Substitutions in a minibinder for a Streptomyces ANTAR domain-containing protein

The target is an ANTAR domain-containing protein from Streptomyces.

Target sequence: MAMSDVDVLDAKRLTVHLKVLCGVASLLEVVTDLDTVEWLLQLAKRNAELAAFHARRVLVHLDDQGEEET

Starting binder sequence: MKSPKEVIREVVKELPEDIAEHFEEFIAALEEEEDSEIVEELKIIILIGLLKFYQKSSNDEDKRVIKRAISRLYSALSPEGKEKVEKFFSQ

Modelled complex:
Amino acid sequence: MAMSDVDVLDAKRLTVHLKVLCGVASLLEVVTDLDTVEWLLQLAKRNAELAAFHARRVLVHLDDQGEEET
Amino acid sequence: MKSPKEVIREVVKELPEDIAEHFEEFIAALEEEEDSEIVEELKIIILIGLLKFYQKSSNDEDKRVIKRAISRLYSALSPEGKEKVEKFFSQ
């Protein structure tokens, strides 16, 4: 079974958002300024939400391959 | 003319190792990303991180290196990216 071009794009976006999240976590280890910590946490939340979105799209495509309703 | 990704790699490569390590995952994300909007956003994140390292550093040599990196990265931002950074620090 081959992945579609859409599945590949979603997998790439998922990976990008996870790497950004890891980078944000690394910055949070050393940043102590409250305004910047808040900004980094919002950035982490946004990237986690986008990662979940792209992961869900991949899972929906896999589930659709297994069953269709008409 | 150097691509935005090449500028970012050069900037991070010149940083002290203990500072540069905090940007490694952002560099890895850039290598896999083709969307110019996301690349611009990553430049902004790295720039803000560098500004905080500049404020935190007590070493004059590190400050000089970080300041140069900030200047190069800011110059590589699009007009829209520059506006976003200026709004972030003007509020």

All structures and changes in binding described here are computed predictions, not measurements.

Q: Binder Phe26 rests against the target's Val20, Gly23, Val24 and Leu27, and binder Ile38 against Arg13. With Phe26→Tyr and Ile38→Asp together, does the binder fare better or worse than the starting design?

A: Far worse, by prediction, with no reliable bound arrangement. A hydroxyl may be costly in that nonpolar patch, or aspartate a poor replacement for isoleucine's packing. The starting design remains the current lead.

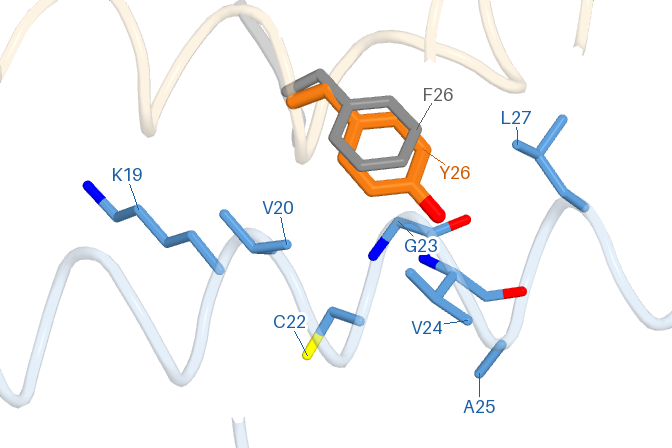
Phe26→Tyr is overlaid on the earlier pose near target Val20, Gly23, Val24 and Leu27, with the old side chain gray, the new one orange and target residues blue. These views use one predicted model apiece and draw its polar contacts as dashes; a bond that most other predictions lack is treated as absent in the text.

Q: Binder Ile45 touches target Trp39 and Leu43, and binder Ile48 also touches Trp39. How does a variant with Ile45→Asp and Ile48→Leu compare with the current lead?

A: Its predicted affinity falls far short, and it cannot be placed on the target with confidence. Burying a charge against hydrophobic residues is the likelier problem, though Leu48 could contribute. Neither is kept.

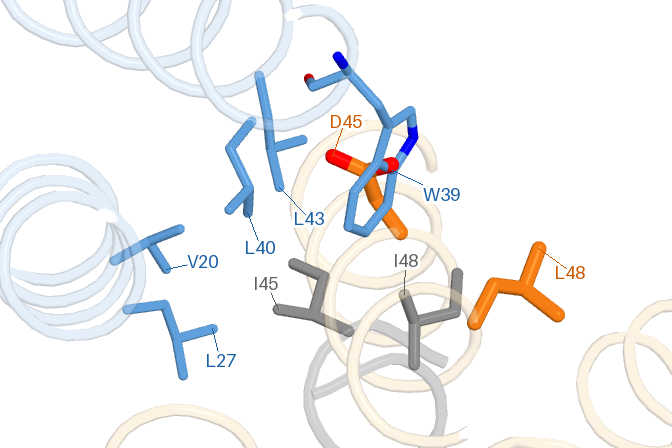
Ile45→Asp and Ile48→Leu are overlaid on the earlier pose near target Trp39 and Leu43.

Q: Binder Leu42 only grazes target Val20, while binder Lys52 forms a salt bridge with Asp33 and a hydrogen bond with Thr36. How would Leu42→His and Lys52→Pro change engagement with the target?

A: They greatly weaken predicted engagement, leaving the pose uncertain, and are dropped. Proline cannot make lysine's polar contacts and tends to disrupt helices, here the binder's third. The polar histidine may add to the loss.

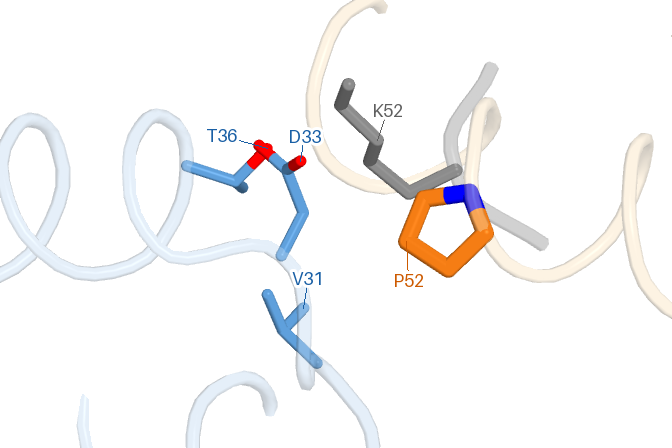
Lys52→Pro is shown with target Val31, Asp33 and Thr36.

Q: Binder Ala28 lies against target Lys19, and binder Lys52 pairs with Asp33 and Thr36. What impact do Ala28→Val and Lys52→Tyr have on the bound state?

A: The modelled bound state is strongly destabilised, and no dependable pose emerges. Tyrosine offers Asp33 no positive charge, and branched valine may fit the helix less well than alanine, so either could be responsible. The current lead stays.

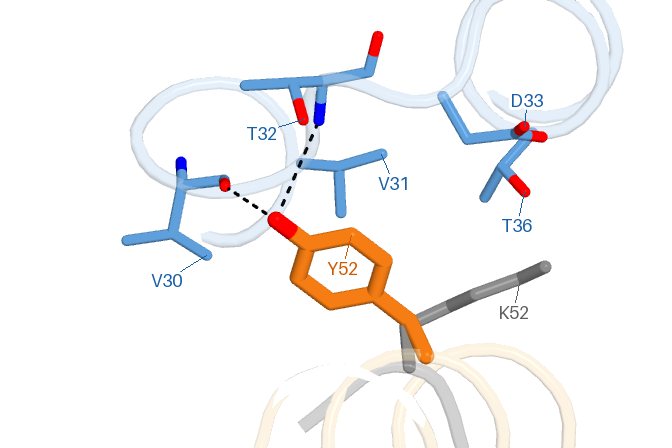
Lys52→Tyr is shown with target Val30, Val31, Asp33 and Thr36.

Q: Binder Phe26 covers the target patch from Val20 to Leu27, and binder Ile45 meets Trp39 and Leu43. True or false: Phe26→Trp with Ile45→Tyr would boost affinity.

A: False; predicted affinity stays about level, and the pair is not adopted. Trp26 keeps the old contacts, reaches target Trp39 and Leu43, and hydrogen bonds to the backbone of Val20. Tyr45 touches Val20 and Leu43 but not Trp39. Binder His22 gains Leu27, while binder Ala28 and Glu33 lose packing. The surface seems to accept larger aromatics, with gains and losses cancelling.

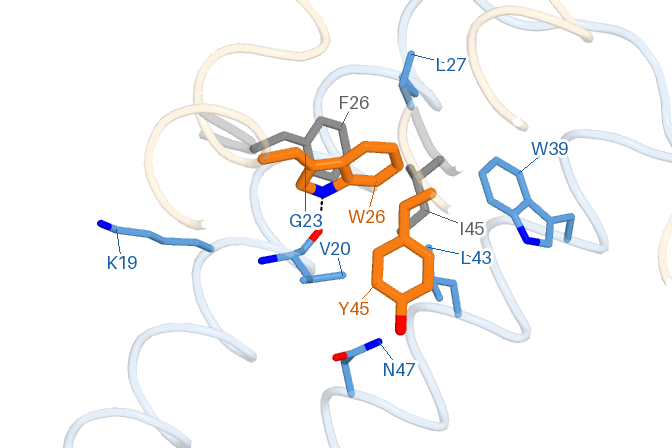
Phe26→Trp and Ile45→Tyr are shown with target Val20, Leu27, Trp39 and Leu43.

Q: Binder Glu33, in a loop, forms a salt bridge with target Arg13 and touches Val16, while binder Phe53 sits against Val30. Is binding stronger or weaker with Glu33→Val and Phe53→Trp?

A: Much weaker in the prediction, which yields no trustworthy pose, so both are discarded. Tryptophan may be too bulky beside Val30, or valine may suit the loop poorly. This trial cannot separate the two.

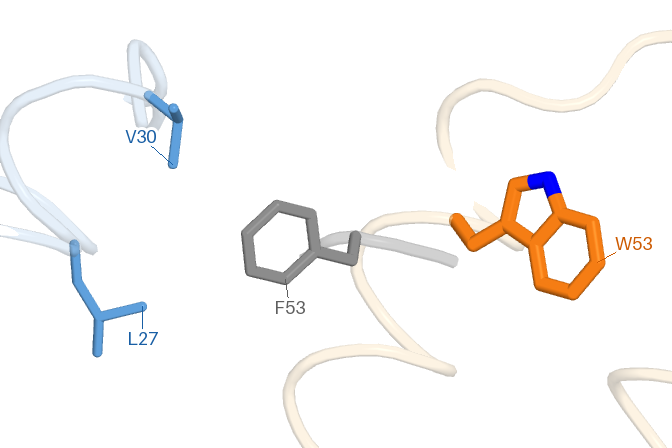
Phe53→Trp is overlaid on the earlier pose near target Leu27 and Val30.

Q: In the binder's second helix, Glu25 touches target Cys22, and Glu32 lies along Lys19 in a salt bridge. How does the variant with Glu25→Asp and Glu32→Val compare in affinity?

A: It is predicted to outperform the starting design and becomes the current lead. Asp25 still touches Cys22, while Val32 gives up Lys19 for target Lys12 and Val16. Nonpolar packing there may be worth more than an exposed ion pair, although neither substitution is tested alone.

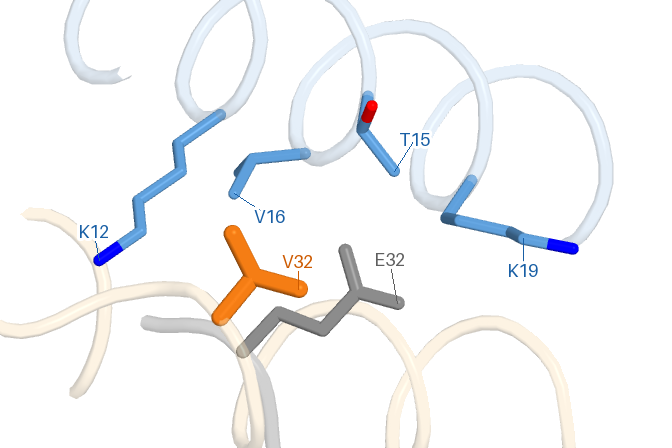
Glu32→Val is shown with target Lys12, Thr15, Val16 and Lys19.

Q: Binder His22 hydrogen bonds to target Ser26, and binder Phe26 lies over Val20, Gly23, Val24 and Leu27. What would His22→Gln and Phe26→Met do to engagement?

A: Predicted engagement weakens sharply, with no convincing bound structure, and the current lead stands. Flexible methionine may cover the flat area around Gly23 less well than a phenylalanine or tryptophan ring, but the loss of histidine could also matter.

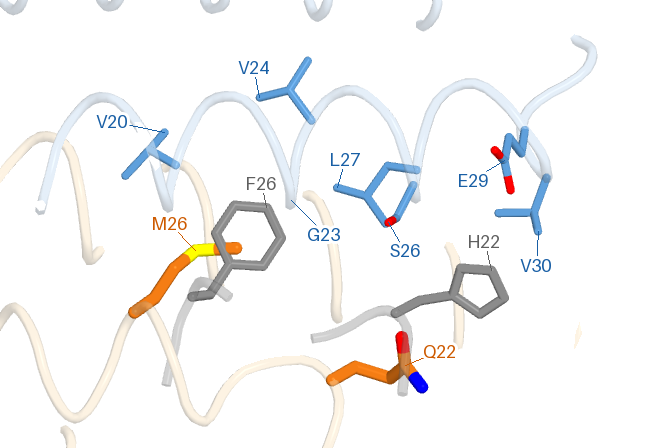
Phe26→Met and His22→Gln are shown with target Val20, Gly23, Ser26 and Leu27.

Q: In the current lead, binder Glu33 forms a salt bridge with target Arg13. How would you characterise the effect of Glu33→Thr on the bound state?

A: The computed bound state is greatly stabilised, making this the current lead. Thr33 packs against target Val16. Binder Val32 adds a contact with Thr15 and binder Glu34 forms a salt bridge with Lys12, though binder His22 loses its hydrogen bond to Ser26. The shorter residue probably lets the loop settle more favorably. Since valine has a similar shape, the earlier Val33 result may reflect its partner Trp53, the missing hydroxyl or the different neighbor at position 32.

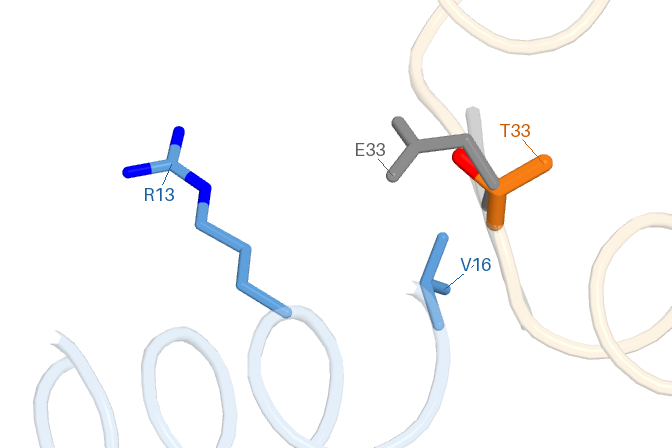
Glu33→Thr is shown with target Arg13 and Val16.

Q: Binder Lys56 hydrogen bonds to the backbone of target Val30. True or false: Lys56→Phe would raise affinity.

A: False; predicted affinity goes down, and lysine stays. Phe56 merely brushes target Thr32, and binder Lys52 loses contact with Val31. The ring cannot donate a hydrogen bond to the backbone at this helix end, and apparently finds too little packing to compensate.

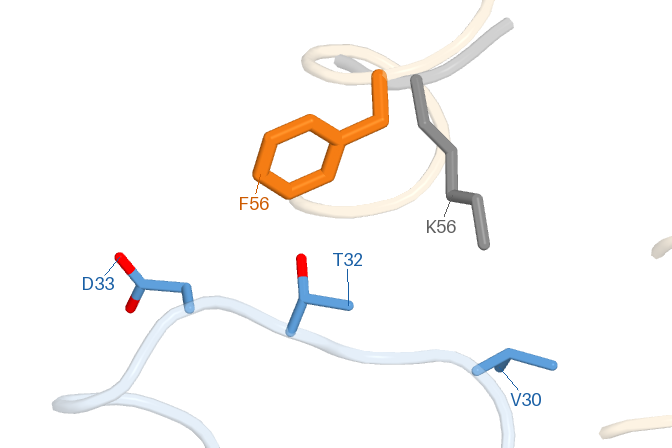
Lys56→Phe is shown with target Val30, Thr32 and Asp33.

Q: Binder Asp25 touches target Cys22, whereas binder Lys43, in the third helix, has no lasting target contact. With Asp25→His and Lys43→Gly, does the binder hold the target more or less tightly than the current lead does?

A: Less tightly, according to the prediction, so neither is retained. His25 touches Cys22 and Gly23, and Gly43 still makes no lasting contact. Binder His22, Ile38 and Phe53 gain packing, while binder Thr33 loses Val16 and Lys52 loses Val31. Glycine may loosen the helix, though this pair does not isolate its effect.

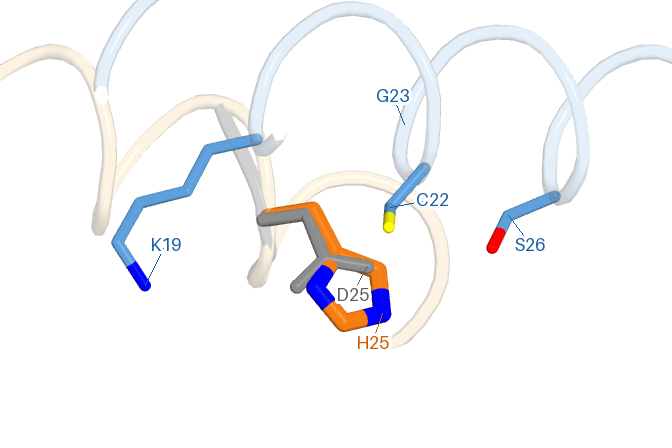
Asp25→His is shown with target Cys22 and Gly23.

Q: Binder Ile48 touches target Trp39. Binder Lys52 lies against Val31, with a salt bridge to Asp33 and a hydrogen bond to Thr36. How does Ile48→Val with Lys52→Arg compare with the current lead?

A: It surpasses the current lead in predicted affinity and replaces it. Val48 keeps Trp39, and Arg52 keeps Val31 and both polar interactions. Binder His22 now meets Val30 and Phe53 meets Leu27, while binder Arg52 and Phe88 do not pack against Thr36. Arginine's broad charged group may suit Asp33 and Thr36, or the smaller valine may allow closer seating; the gain belongs to the pair.

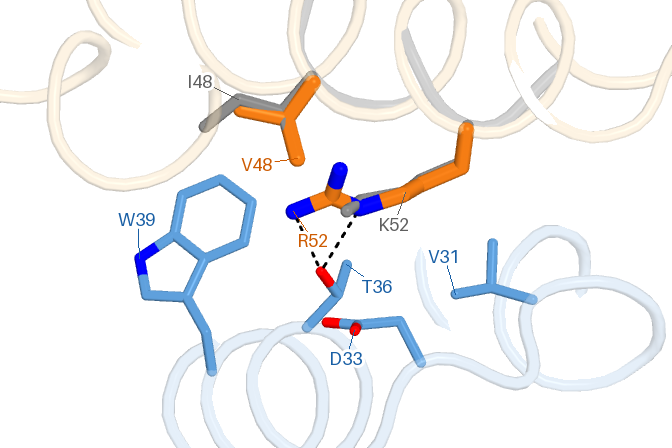
Lys52→Arg and Ile48→Val are shown with target Val31, Asp33, Thr36 and Trp39.

Q: Binder Ile19, in the second helix, makes no persistent contact with the target. How would Ile19→Val alter engagement?

A: It leaves predicted engagement essentially unchanged and is not carried forward. Val19 also stays off the target, and binder Phe53 loses its contact with Leu27. Removing one carbon outside the interface seems to matter little.

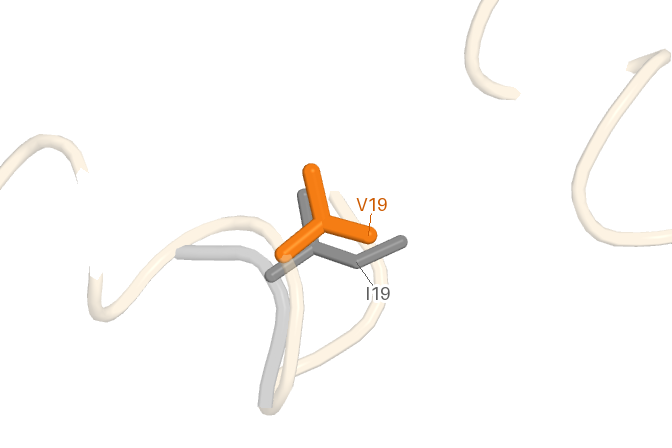
Ile19→Val is shown with no target residue near enough to draw.

Q: Binder Asp25 contacts target Cys22, and binder Ala28 contacts Lys19. What is the impact of Asp25→His and Ala28→Ser on the bound state?

A: Its modelled stability is about the same, so the current lead holds. His25 adds Gly23, and Ser28 hydrogen bonds to Lys19, which binder Ala29 and Val32 now touch too. Binder Arg52 loses Val31. The new hydrogen bond may do little more than replace one with water.

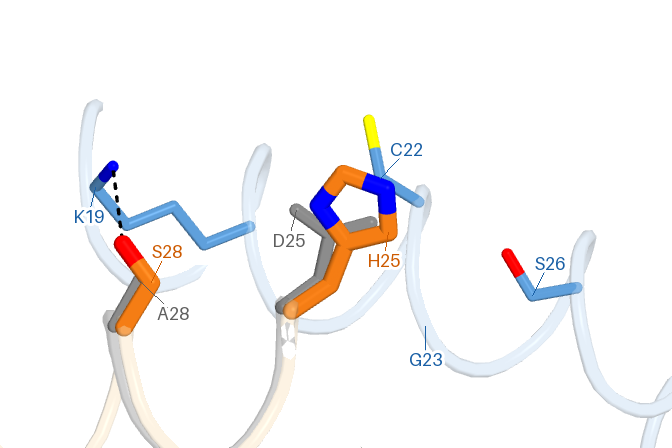
Asp25→His and Ala28→Ser are shown with target Lys19, Cys22 and Gly23.

Q: Binder Asp25 sits against target Cys22, and binder Ser75, in the fourth helix, has no steady target contact. True or false: Asp25→His with Ser75→Asp would increase affinity.

A: False; expected affinity stays roughly level, and neither is kept. His25 again touches Cys22 and Gly23, while Asp75 remains clear of the target. The added contact with Gly23 appears to be worth little.

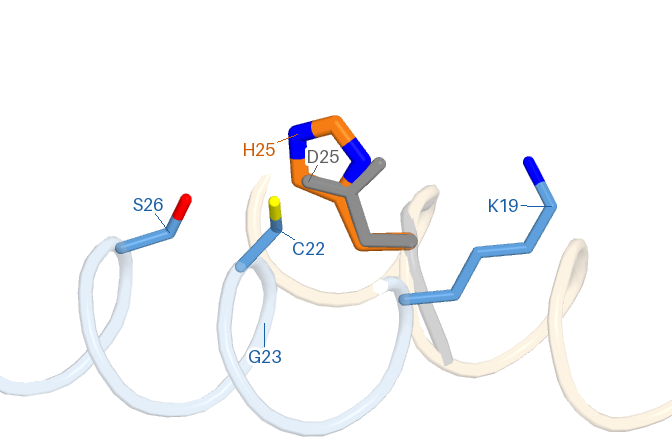
Asp25→His is shown beside target Lys19, Cys22, Gly23 and Ser26.

Q: Binder Lys87, in the fifth helix, has no lasting target contact, and binder Asp25 touches Cys22. Do Asp25→His and Lys87→Glu tighten or loosen the binder's hold on the target?

A: Neither; predicted binding looks about equal, and the current lead stays. His25 meets Cys22 and Gly23, and Glu87 stays off the target. Binder Val32 gains packing with Lys19, and Arg52 with Thr36. With His25 repeatedly tolerated, Gly43 is the likelier cause of the earlier decline.

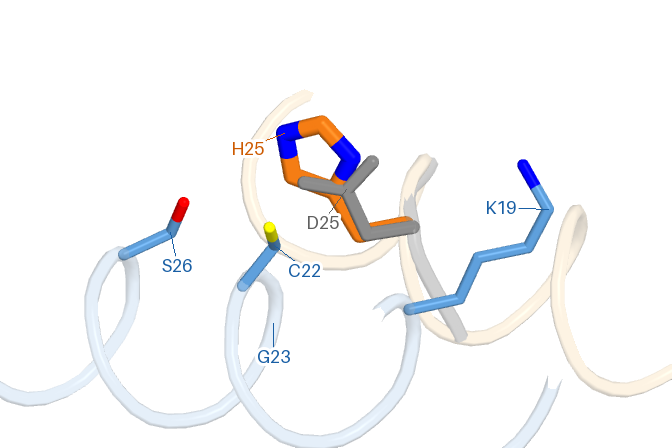
Asp25→His is shown near target Cys22, Gly23 and Ser26.

Q: Which design is best overall?

A: The binder carrying Glu25→Asp, Glu32→Val, Glu33→Thr, Ile48→Val and Lys52→Arg. It is predicted to bind far better than the starting design, with a confidently modelled interface.

Final binder sequence: MKSPKEVIREVVKELPEDIAEHFEDFIAALEVTEDSEIVEELKIIILVGLLRFYQKSSNDEDKRVIKRAISRLYSALSPEGKEKVEKFFSQ

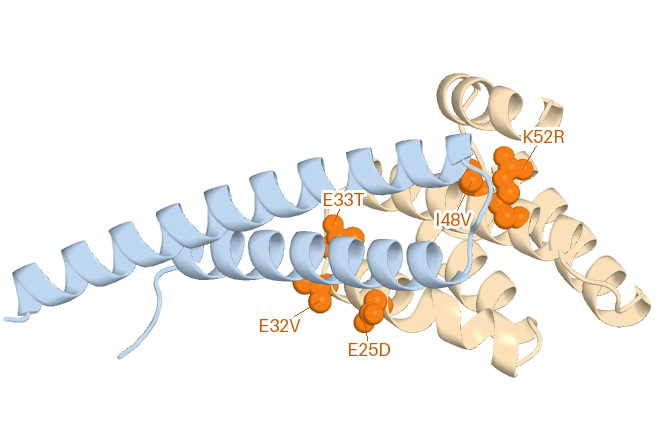
The whole final complex shows the target in pale blue and the binder in pale orange, with side chains that differ from the start as orange spheres.

Q: What does this target want from a binder?

A: The predictions favor a hydrophobic center. Binder Phe26 covers target Val20, Gly23, Val24 and Leu27, supported by Phe23 on Leu27 and Phe53 on Leu27 and Val30. Binder Ile44, Ile45, Val48 and Phe88 gather around target Trp39, with Ile45 also reaching Leu43. Trp26 with Tyr45 is tolerated without gain.

At one end, they favor compact, uncharged residues at binder positions 32 and 33, valine and threonine, against target Val16, with binder Glu34 pairing with Lys12. At the other, they favor a positive side chain at 52 for target Asp33 and Thr36, best as arginine alongside Val48, and a hydrogen bond donor at 56 for the Val30 backbone. Position 25 appears to accept aspartate or histidine.

The clearest thing to avoid is phenylalanine at binder position 56. With less certainty, because each comes paired with another substitution, the predictions also disfavor aspartate at 38 or 45, proline or tyrosine at 52, glycine at 43, tyrosine or methionine at 26, and tryptophan at 53.